# Fitting a nanobody to a Fido domain protein

The target is a Fido domain-containing protein from Sandaracinus amylolyticus, and the sequence used here may be one domain of it. The site combines helices, strands and loops, with leucines and alanines lying beside an acidic stretch.

Target sequence: MNADELIAPARVWELHATIIARWGGLPGERERGCVDAKIDGALTAALYACDEGEEPDVLSVAVHLLVYFAQSQCFVDGSKRVAWAAMNEQLHAAGLQIVATPQEAAELVLAVSNKRIGASDVLAWLAAPDRLVAWDPS

Starting nanobody (VHH): QVQLQESGGGLVQAGGSLRLSCAASGYTIRNAIVGWYRQAPGKEREFVAAITGSGAAVYADSVKGRFTISRDNAKNTVYLQMNSLKPEDTAVYYCAARDVSRGGLEYWGQGTQVTVSS

The predicted pose of the binder on its target:
């Protein structure tokens, strides 16, 4: 996976705006530049997870987006929902979607947010049978 | 053309060990979730273990602590180390690769027989 496949900061802000409009909460960023920093951090973490000279795979990038945003305080409200959306957006760009109930998704994201599980645990969760399927954009 | 070739199956006594290999050609497995599945006669195929490109692994409850999945990118191969084998592990073992970079396309091997005698 190369850099032009990585979710852009502007897209993360679009996701956040949609989340606030739908679910409520306060708009705005707690710290200027936080979104950019978390995207860069997620890519860097994914690079560390792969062998030297290799590009990170889409799963690793997507999972680190979830971890970095779920554990961040970039937004006044909506950080956990943005984290889930950013991971899904990255997987959708690769033609994949997650099959999970809302309860399963919420439990996963809460566990990540509380630092009970990390990127390796999320990758294992995605690798379970029937969890990832081809994405149907319709 | 993508092919997955399983090897390492055979006959082993209960308590013994085997190491299965899944070698890929025409496809680089570092971009795949690679899994092992097994099918005993008259039963549905069941999940055994899977590993991501970055090495994260998940196991069926029935094999946790006995089986270890691993990968070797230099050899484009995934392994299943099976220890403490039981007669109920007897099955045809298949590897499958799901290409996460190409919309989750699935590729399957032809299978290798594992028989565990009591």
């Amino acid at each position: 996976m190369n850099a032009d496949e990585l979710i852009a900061p502007a897209r993360v802000w679009e996701l956040h705006a949609t989340i606030i409009a739908r679910w409520g909460g306060l708009p705005g960023e707690r710290e200027r530049g936080c979104v950019d920093a978390k995207i860069d951090g997620a890519l860097t973490a994914a690079l560390y997870a792969c062998d030297e000279g290799e590009e990170p795979d889409v799963l690793s990038v997507a999972v680190h987006l979830l971890v970095y945003f779920a554990q961040s305080q970039c937004f006044v409200d909506g950080s956990k929902r943005v984290a889930w959306a950013a991971m899904n957006e990255q997987l959708h760009a690769a033609g994949l979607q997650i099959v999970a109930t809302p309860q399963e998704a919420a439990e996963l994201v809460l566990a990540v947010s509380n630092k009970r599980i990390g990127a390796s645990d999320v990758l294992a969760w995605l690798a379970a049978p029937d969890r990832l399927v081809a994405w149907d954009p319709s | 053309q993508v092919q997955l070739q399983e090897s390492g199956g055979g006959l082993v006594q209960a308590g013994g060990s085997l190491r299965l290999s899944c070698a890929a050609s025409g496809y680089t497995i570092r971009n795949a979730i690679v899994g092992w599945y097994r099918q005993a006669p008259g039963k549905e195929r069941e999940f055994v273990a899977a590993i991501t490109g970055s090495g994260a692994a998940v196991y069926a409850d029935s094999v946790k602590g006995r089986f270890t999945i691993s990968r070797d990118n230099a050899k484009n191969t995934v392994y299943l180390q099976m220890n403490s084998l039981k007669p109920e592990d007897t099955a045809v073992y298949y590897c499958a690769a799901r290409d996460v970079s190409r919309g989750g396309l699935e590729y399957w091997g032809q299978g290798t027989q594992v028989t565990v005698s009591s």

All structures and binding effects here are computed, and only experiments could confirm them. Numbering runs sequentially along each chain, without an antibody scheme. Target residues are always labelled as such, and all others belong to the binder. Each round alters the working design, meaning the best one so far.

## The CDR loops around the site

Round 1 makes the CDR2 changes Gly53Ser/Ser54Asp/Ala56Ile, and computed binding goes down sharply. Originally, Gly53 and Ser54 graze target Asp57, while Ala56 rests on target Leu123 and Ala124. The variant cannot be placed reliably. Its new aspartate may repel the target's, or the added bulk may crowd the loop.

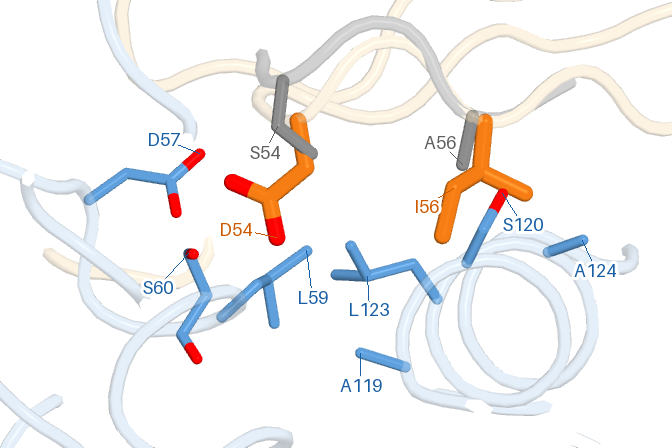
Ala56Ile and Ser54Asp are overlaid on the earlier pose, with old side chains gray, new ones orange and target residues, including Asp57, Leu123 and Ala124, blue. These views use one predicted model apiece and draw its polar contacts as dashes; the text follows the consensus of the predictions, so the two can differ.

Round 2 tries Gly53Leu/Gly103Pro, which is far inferior by the score. In CDR3, Gly103 shares a backbone hydrogen bond with target Ala94. Proline has no amide hydrogen and restricts the backbone, so it could disrupt that arrangement, although leucine near target Asp57 may also hurt. No dependable complex emerges.

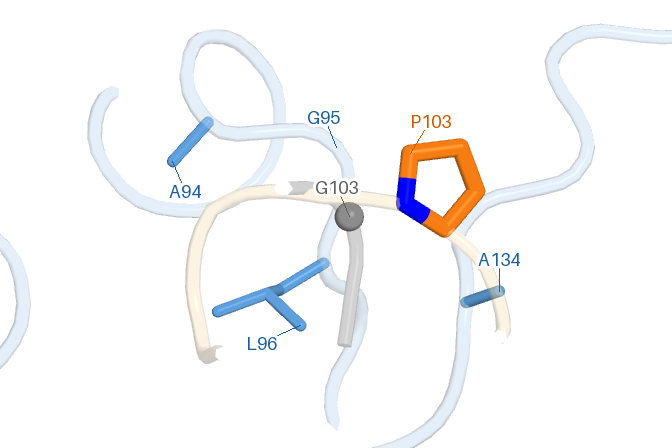
Gly103Pro is laid onto the earlier pose beside target Ala94, Gly95 and Leu96.

In round 3, Arg30Tyr/Thr52Ala/Arg98Thr is strongly disfavored by the calculation. In the working design, Arg30 of CDR1 lies against target Glu54, Thr52 meets target Leu123, and Arg98 hydrogen-bonds to the backbone of target Leu132. The variant's placement is uncertain, plausibly because it gives up positive charge and packing together.

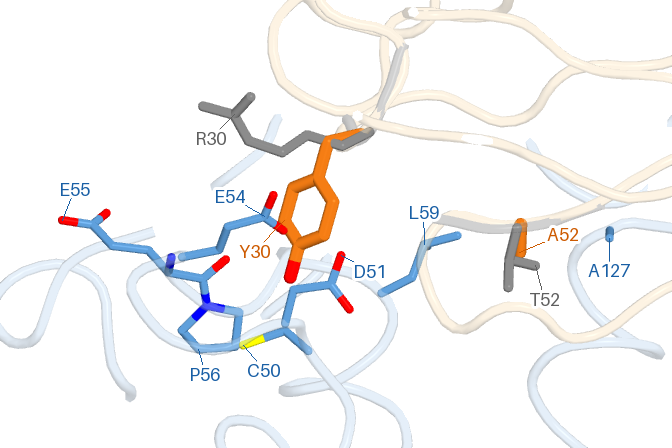
Arg30Tyr and Thr52Ala appear on the earlier pose with target Glu54, Glu55 and Leu59.

Round 4 introduces Arg102Val/Gly103Tyr in CDR3, and computed binding goes down steeply. Arg102 only brushes target Ala94, the backbone partner of Gly103. A branched valine and a bulky tyrosine might reshape this turn, but the model offers no trustworthy complex in which to check.

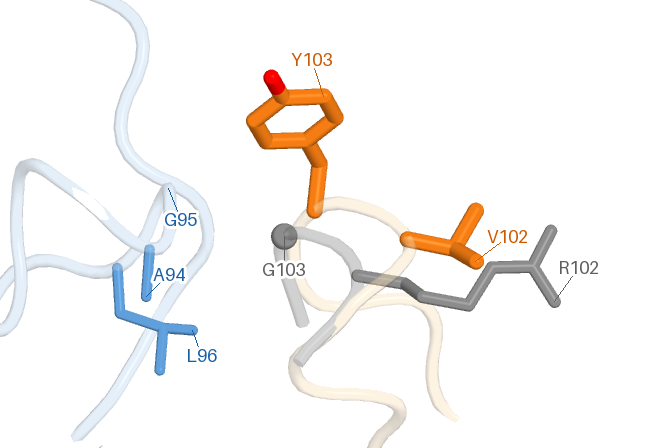
Gly103Tyr and Arg102Val are shown with target Ala94, Gly95 and Leu96.

## The helical face and its surroundings

Round 5 tests Val58Ile alone, and the result is about level by the score. Val58 in CDR2 contacts target Ala124 and Ala127, and isoleucine keeps both while reaching target Ala128. The extra carbon seems tolerated without a clear benefit, so the working design retains valine.

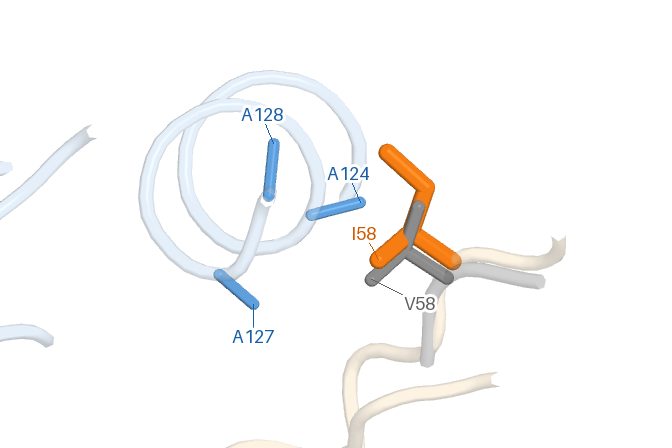
Val58Ile is shown against target Ala124, Ala127 and Ala128.

Round 6 combines Arg30Gly/Thr52Arg/Val100Asn and is far inferior by the score. Glycine removes the side chain that meets target Glu54. Arginine brings a long, charged group to where Thr52 touches target Leu123, and asparagine replaces a valine nestled against target Leu59 and Leu96. Polar groups probably suit these leucines poorly, though no reliable pose confirms it.

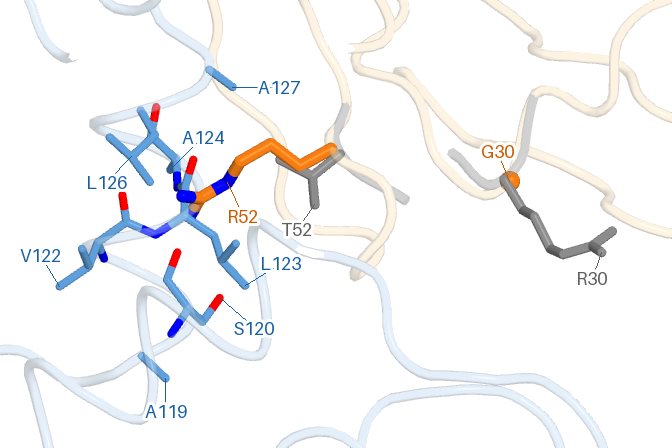
Thr52Arg and Arg30Gly are superimposed on the earlier pose, with target Leu123, Ala124 and Ala127 drawn.

With Ile33Pro/Ser54Thr in round 7, computed binding goes down by a wide margin. Ile33 in CDR1 spans target Leu59 and Ala127, whereas Ser54 makes only glancing contact. The variant finds no convincing position. Proline could both shrink the hydrophobic contact and distort the backbone, but its effect is not separated from threonine's.

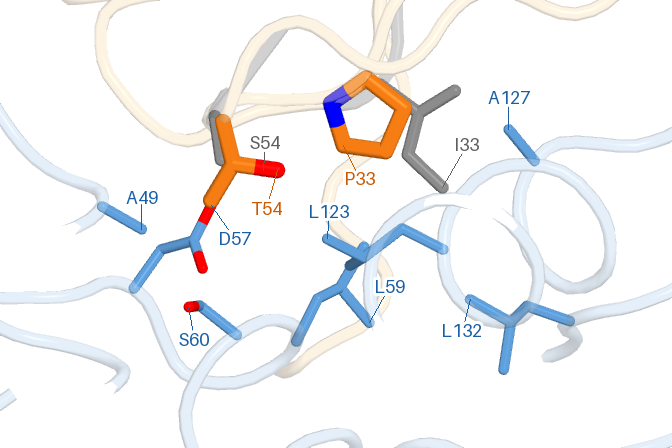
Ile33Pro and Ser54Thr are set on the earlier pose near target Asp57, Leu59 and Ala127.

Round 8 brings Gly53Ala/Gly104Asp, a pair heavily disfavored by the calculation. Gly53 skims target Asp57, and Gly104 skims target Leu96. The new complex is too uncertain to read. Position 53 may need glycine's flexibility, or a carboxylate may be costly beside the leucine.

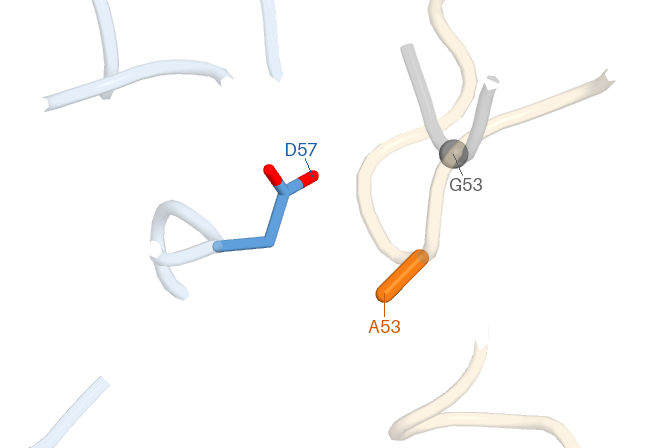
Gly53Ala is shown next to target Asp57.

Round 9, Arg30Ser/Ala56Ser/Val58Tyr, comes out much inferior by the score, with no secure placement. Serine lacks the reach and charge that Arg30 offers target Glu54. Ala56 and Val58 cover target Leu123, Ala124 and Ala127, a nonpolar surface that may accommodate a hydroxyl or a large ring poorly.

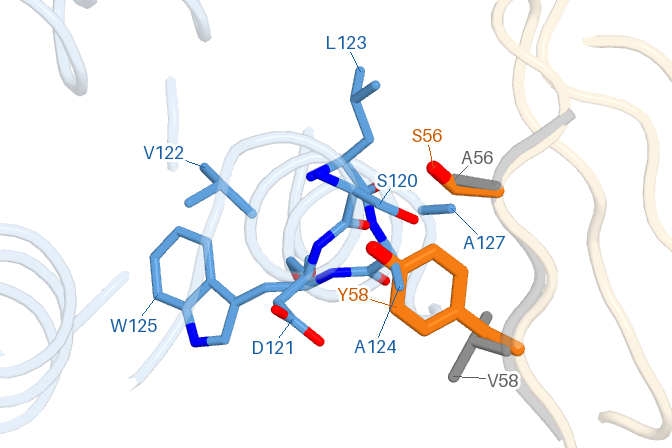
Val58Tyr and Ala56Ser are overlaid on the earlier pose along target Leu123, Ala124 and Ala127.

Round 10 makes the single change Ala56Val, and computed binding goes up. Valine keeps alanine's contacts with target Leu123 and Ala124 and adds target Ser120. Elsewhere, Arg98 gains contact with target Val133. In this sequence context, a modestly larger nonpolar group appears to cover the helix more fully. The variant becomes the working design.

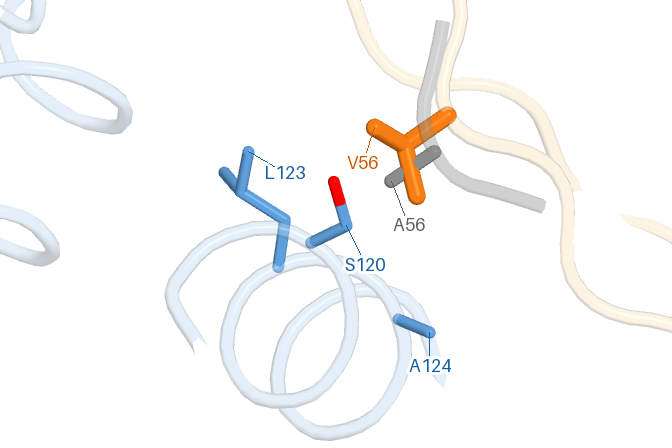
Ala56Val is shown with target Ser120, Leu123 and Ala124.

## CDR3 and the target strands

Round 11 adds Val58Ile/Ser101Arg/Gly104Leu, and the combination is superior by the score. Position 58 extends its contact from target Ala127 to target Ala124 and Ala128 as well. Where Ser101 hardly reached the surface, Arg101 forms a salt bridge with target Asp4 and leans on target Val58. Leu104 turns glycine's faint contacts into packing against target Leu96, Leu132 and Val133.

In exchange, Gly103 loses its hydrogen bond, Arg98 leaves target Val133, and Val100 leaves target Leu96. Because Val58Ile was neutral earlier, the new charge pair and hydrophobic cover are the likelier sources of the gain, though neither is isolated. All three changes carry forward.

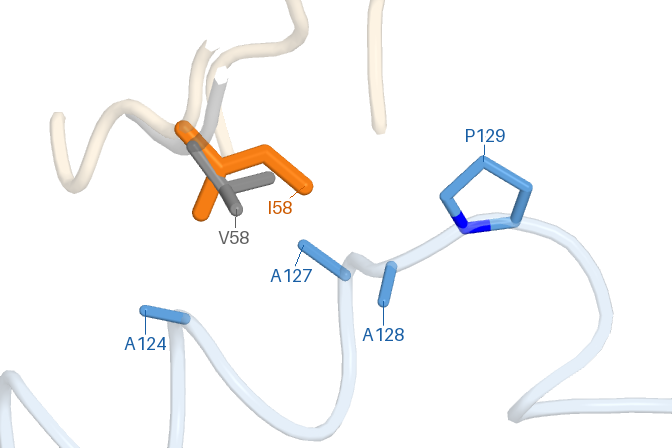
Val58Ile appears beside target Ala124, Ala127, Ala128 and Pro129.

In round 12, Arg30Lys/Asn31Ile/Leu104Val sends computed binding far down. Arg30 at this stage makes a salt bridge with target Glu54 and a hydrogen bond to the backbone of target Glu55, while Asn31 has no stable partner. Lysine keeps the charge but not arginine's bonding geometry, and valine may fall short of the strands that Leu104 covers. Without a credible pose, both remain conjectures.

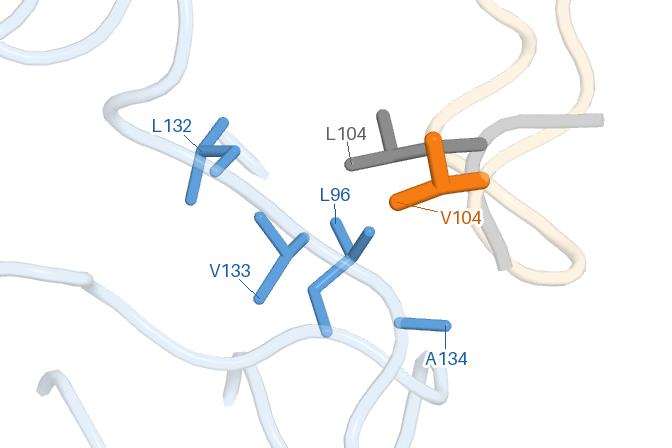
Leu104Val is shown with target Leu96, Leu132, Val133 and Ala134.

Round 13 applies Ser54Ala/Arg101Ala/Leu104Gly and is strongly disfavored by the calculation. Ser54 has little contact to lose, but the other changes remove the side chains that pair with target Asp4 and cover target Leu96, Leu132 and Val133. The binder no longer settles reliably, consistent with at least one of those CDR3 contacts mattering.

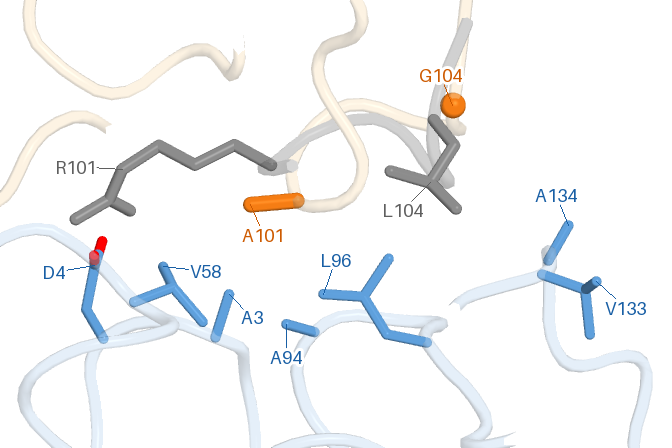
Leu104Gly and Arg101Ala are placed on the earlier pose with target Asp4, Val58, Leu96 and Val133.

Round 14 swaps isomers with Ile33Leu/Leu104Ile, and the result is far inferior by the score. Ile104 retains the strand contacts and adds target Ala134, but Leu33 loses target Ala127 and only grazes target Leu59. The whole binder shifts. Framework Tyr37 meets target Pro129 and hydrogen-bonds to the backbone of target Ala127, Phe47 moves from target Pro129 to target Ala124, and Val56 leaves target Ser120 and Leu123. Side-chain branching seems to matter even at constant size.

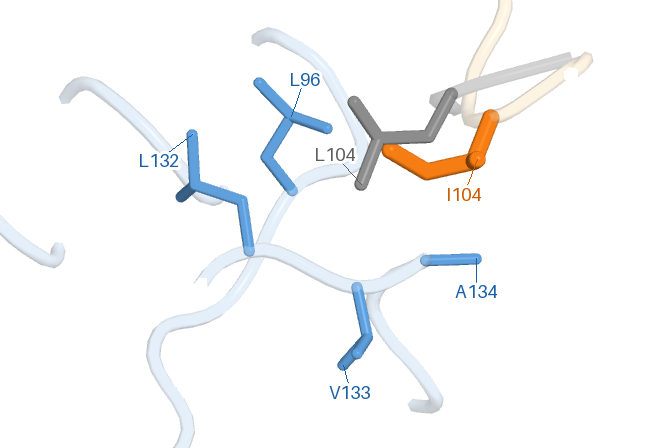
Leu104Ile is drawn against target Leu96, Leu132, Val133 and Ala134.

## The helices and the acidic loop

Round 15 tests Val56Trp, and computed binding goes down. Tryptophan keeps target Leu123 but trades target Ser120 and Ala124 for target Ala49, Ser60, Val63, His64 and Ala119. As the binder moves, Thr52 gains a hydrogen bond to target Asp57, yet Ile33 and Ile58 lose target Ala127 and Phe47 loses target Pro129. The large ring apparently wins its contacts at the expense of its neighbors' fit.

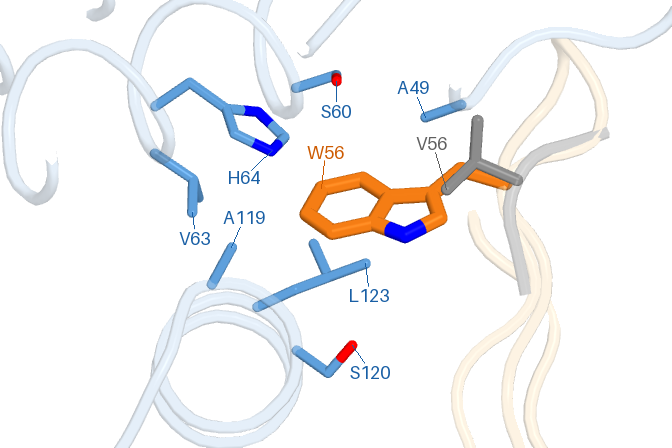
Val56Trp is shown with the old binder laid onto the new pose, near target Ser60, Val63, His64 and Leu123.

Round 16 makes the CDR1 change Asn31Gly, which is disfavored by the calculation. Asn31 has no persistent contact with the target, and glycine merely brushes target Asp57. These contacts do not explain the decline.

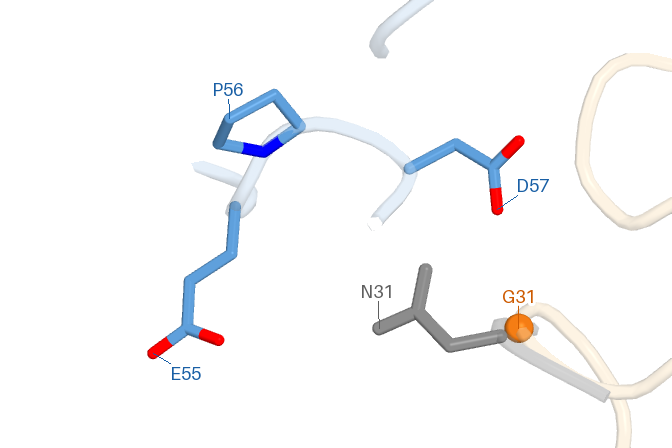
Asn31Gly is shown near target Glu55, Pro56 and Asp57.

Round 17 pairs Asn31Gly/Val56Ala, and this variant is favored by the calculation, becoming the working design. Gly31 has no steady partner, and position 56 gives up target Ser120 and Ala124 while keeping target Leu123. Meanwhile, Thr52 regains target Leu123 and Val100 picks up target Val58.

The two positions appear to depend on context. Glycine alone was a setback, and valine beat alanine in an earlier background, yet alanine is preferred here. Perhaps a more flexible CDR1 and a smaller CDR2 side chain together let the neighboring residues settle closer.

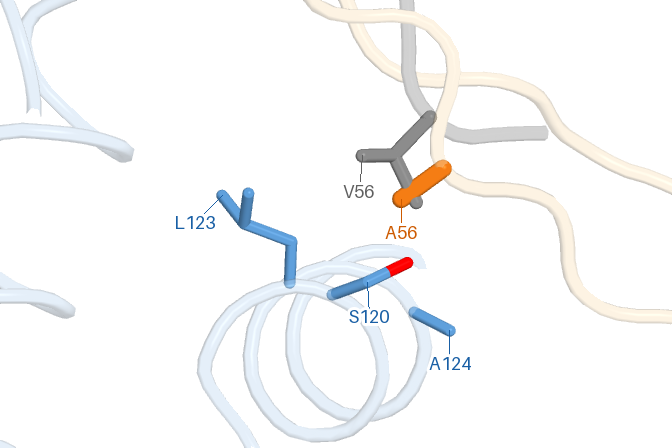
Val56Ala is shown with target Ser120, Leu123 and Ala124.

Round 18 tries Ile29Leu/Arg30Ser/Gly103Ile, and computed binding goes down greatly. Ile29 has no lasting target contact, Arg30 forms a salt bridge with target Glu54, and Gly103 lightly touches target Gly95, Leu96 and Ala134. Losing the charge pair or crowding CDR3 could each explain why no dependable pose appears.

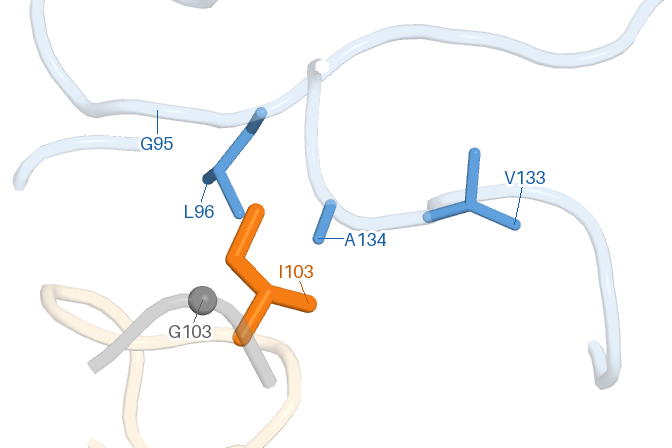
Gly103Ile is overlaid on the earlier pose beside target Gly95, Leu96, Val133 and Ala134.

## The interface as a whole

The best design is that of round 17, which carries Asn31Gly/Val58Ile/Ser101Arg/Gly104Leu, with position 56 back at alanine. It is far superior to the start by the score, and its interface is predicted with confidence.

Final sequence: QVQLQESGGGLVQAGGSLRLSCAASGYTIRGAIVGWYRQAPGKEREFVAAITGSGAAIYADSVKGRFTISRDNAKNTVYLQMNSLKPEDTAVYYCAARDVRRGLLEYWGQGTQVTVSS

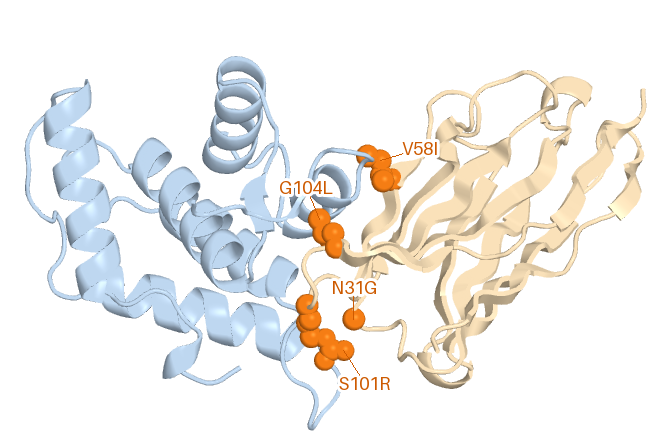
The final complex has the target in pale blue and the binder in pale orange, with orange spheres for side chains that differ from the start.

The predictions favor a closely fitted, mostly nonpolar binding face. Ile33 covers target Leu59 and Ala127, Thr52 and Ala56 meet target Leu123, and Ile58 lies along target Ala124, Ala127 and Ala128. Phe47 rests on target Pro129, Val100 on target Val58 and Leu59, and Leu104 on the target strands. Arginines supply the polar links, with Arg30 pairing with target Glu54 and Arg98 now bonding to the backbone of target Ala127. Arg101 remains, though its salt bridge is not among the final contacts.

The predictions also favor a small nonpolar residue at position 56, with alanine preferred alongside Gly31. They argue against tryptophan there, and against treating leucine and isoleucine as interchangeable. Every variant that replaces Arg30, Gly53 or Gly103 does far worse in the calculation, so keeping them is the cautious choice, although none is changed on its own.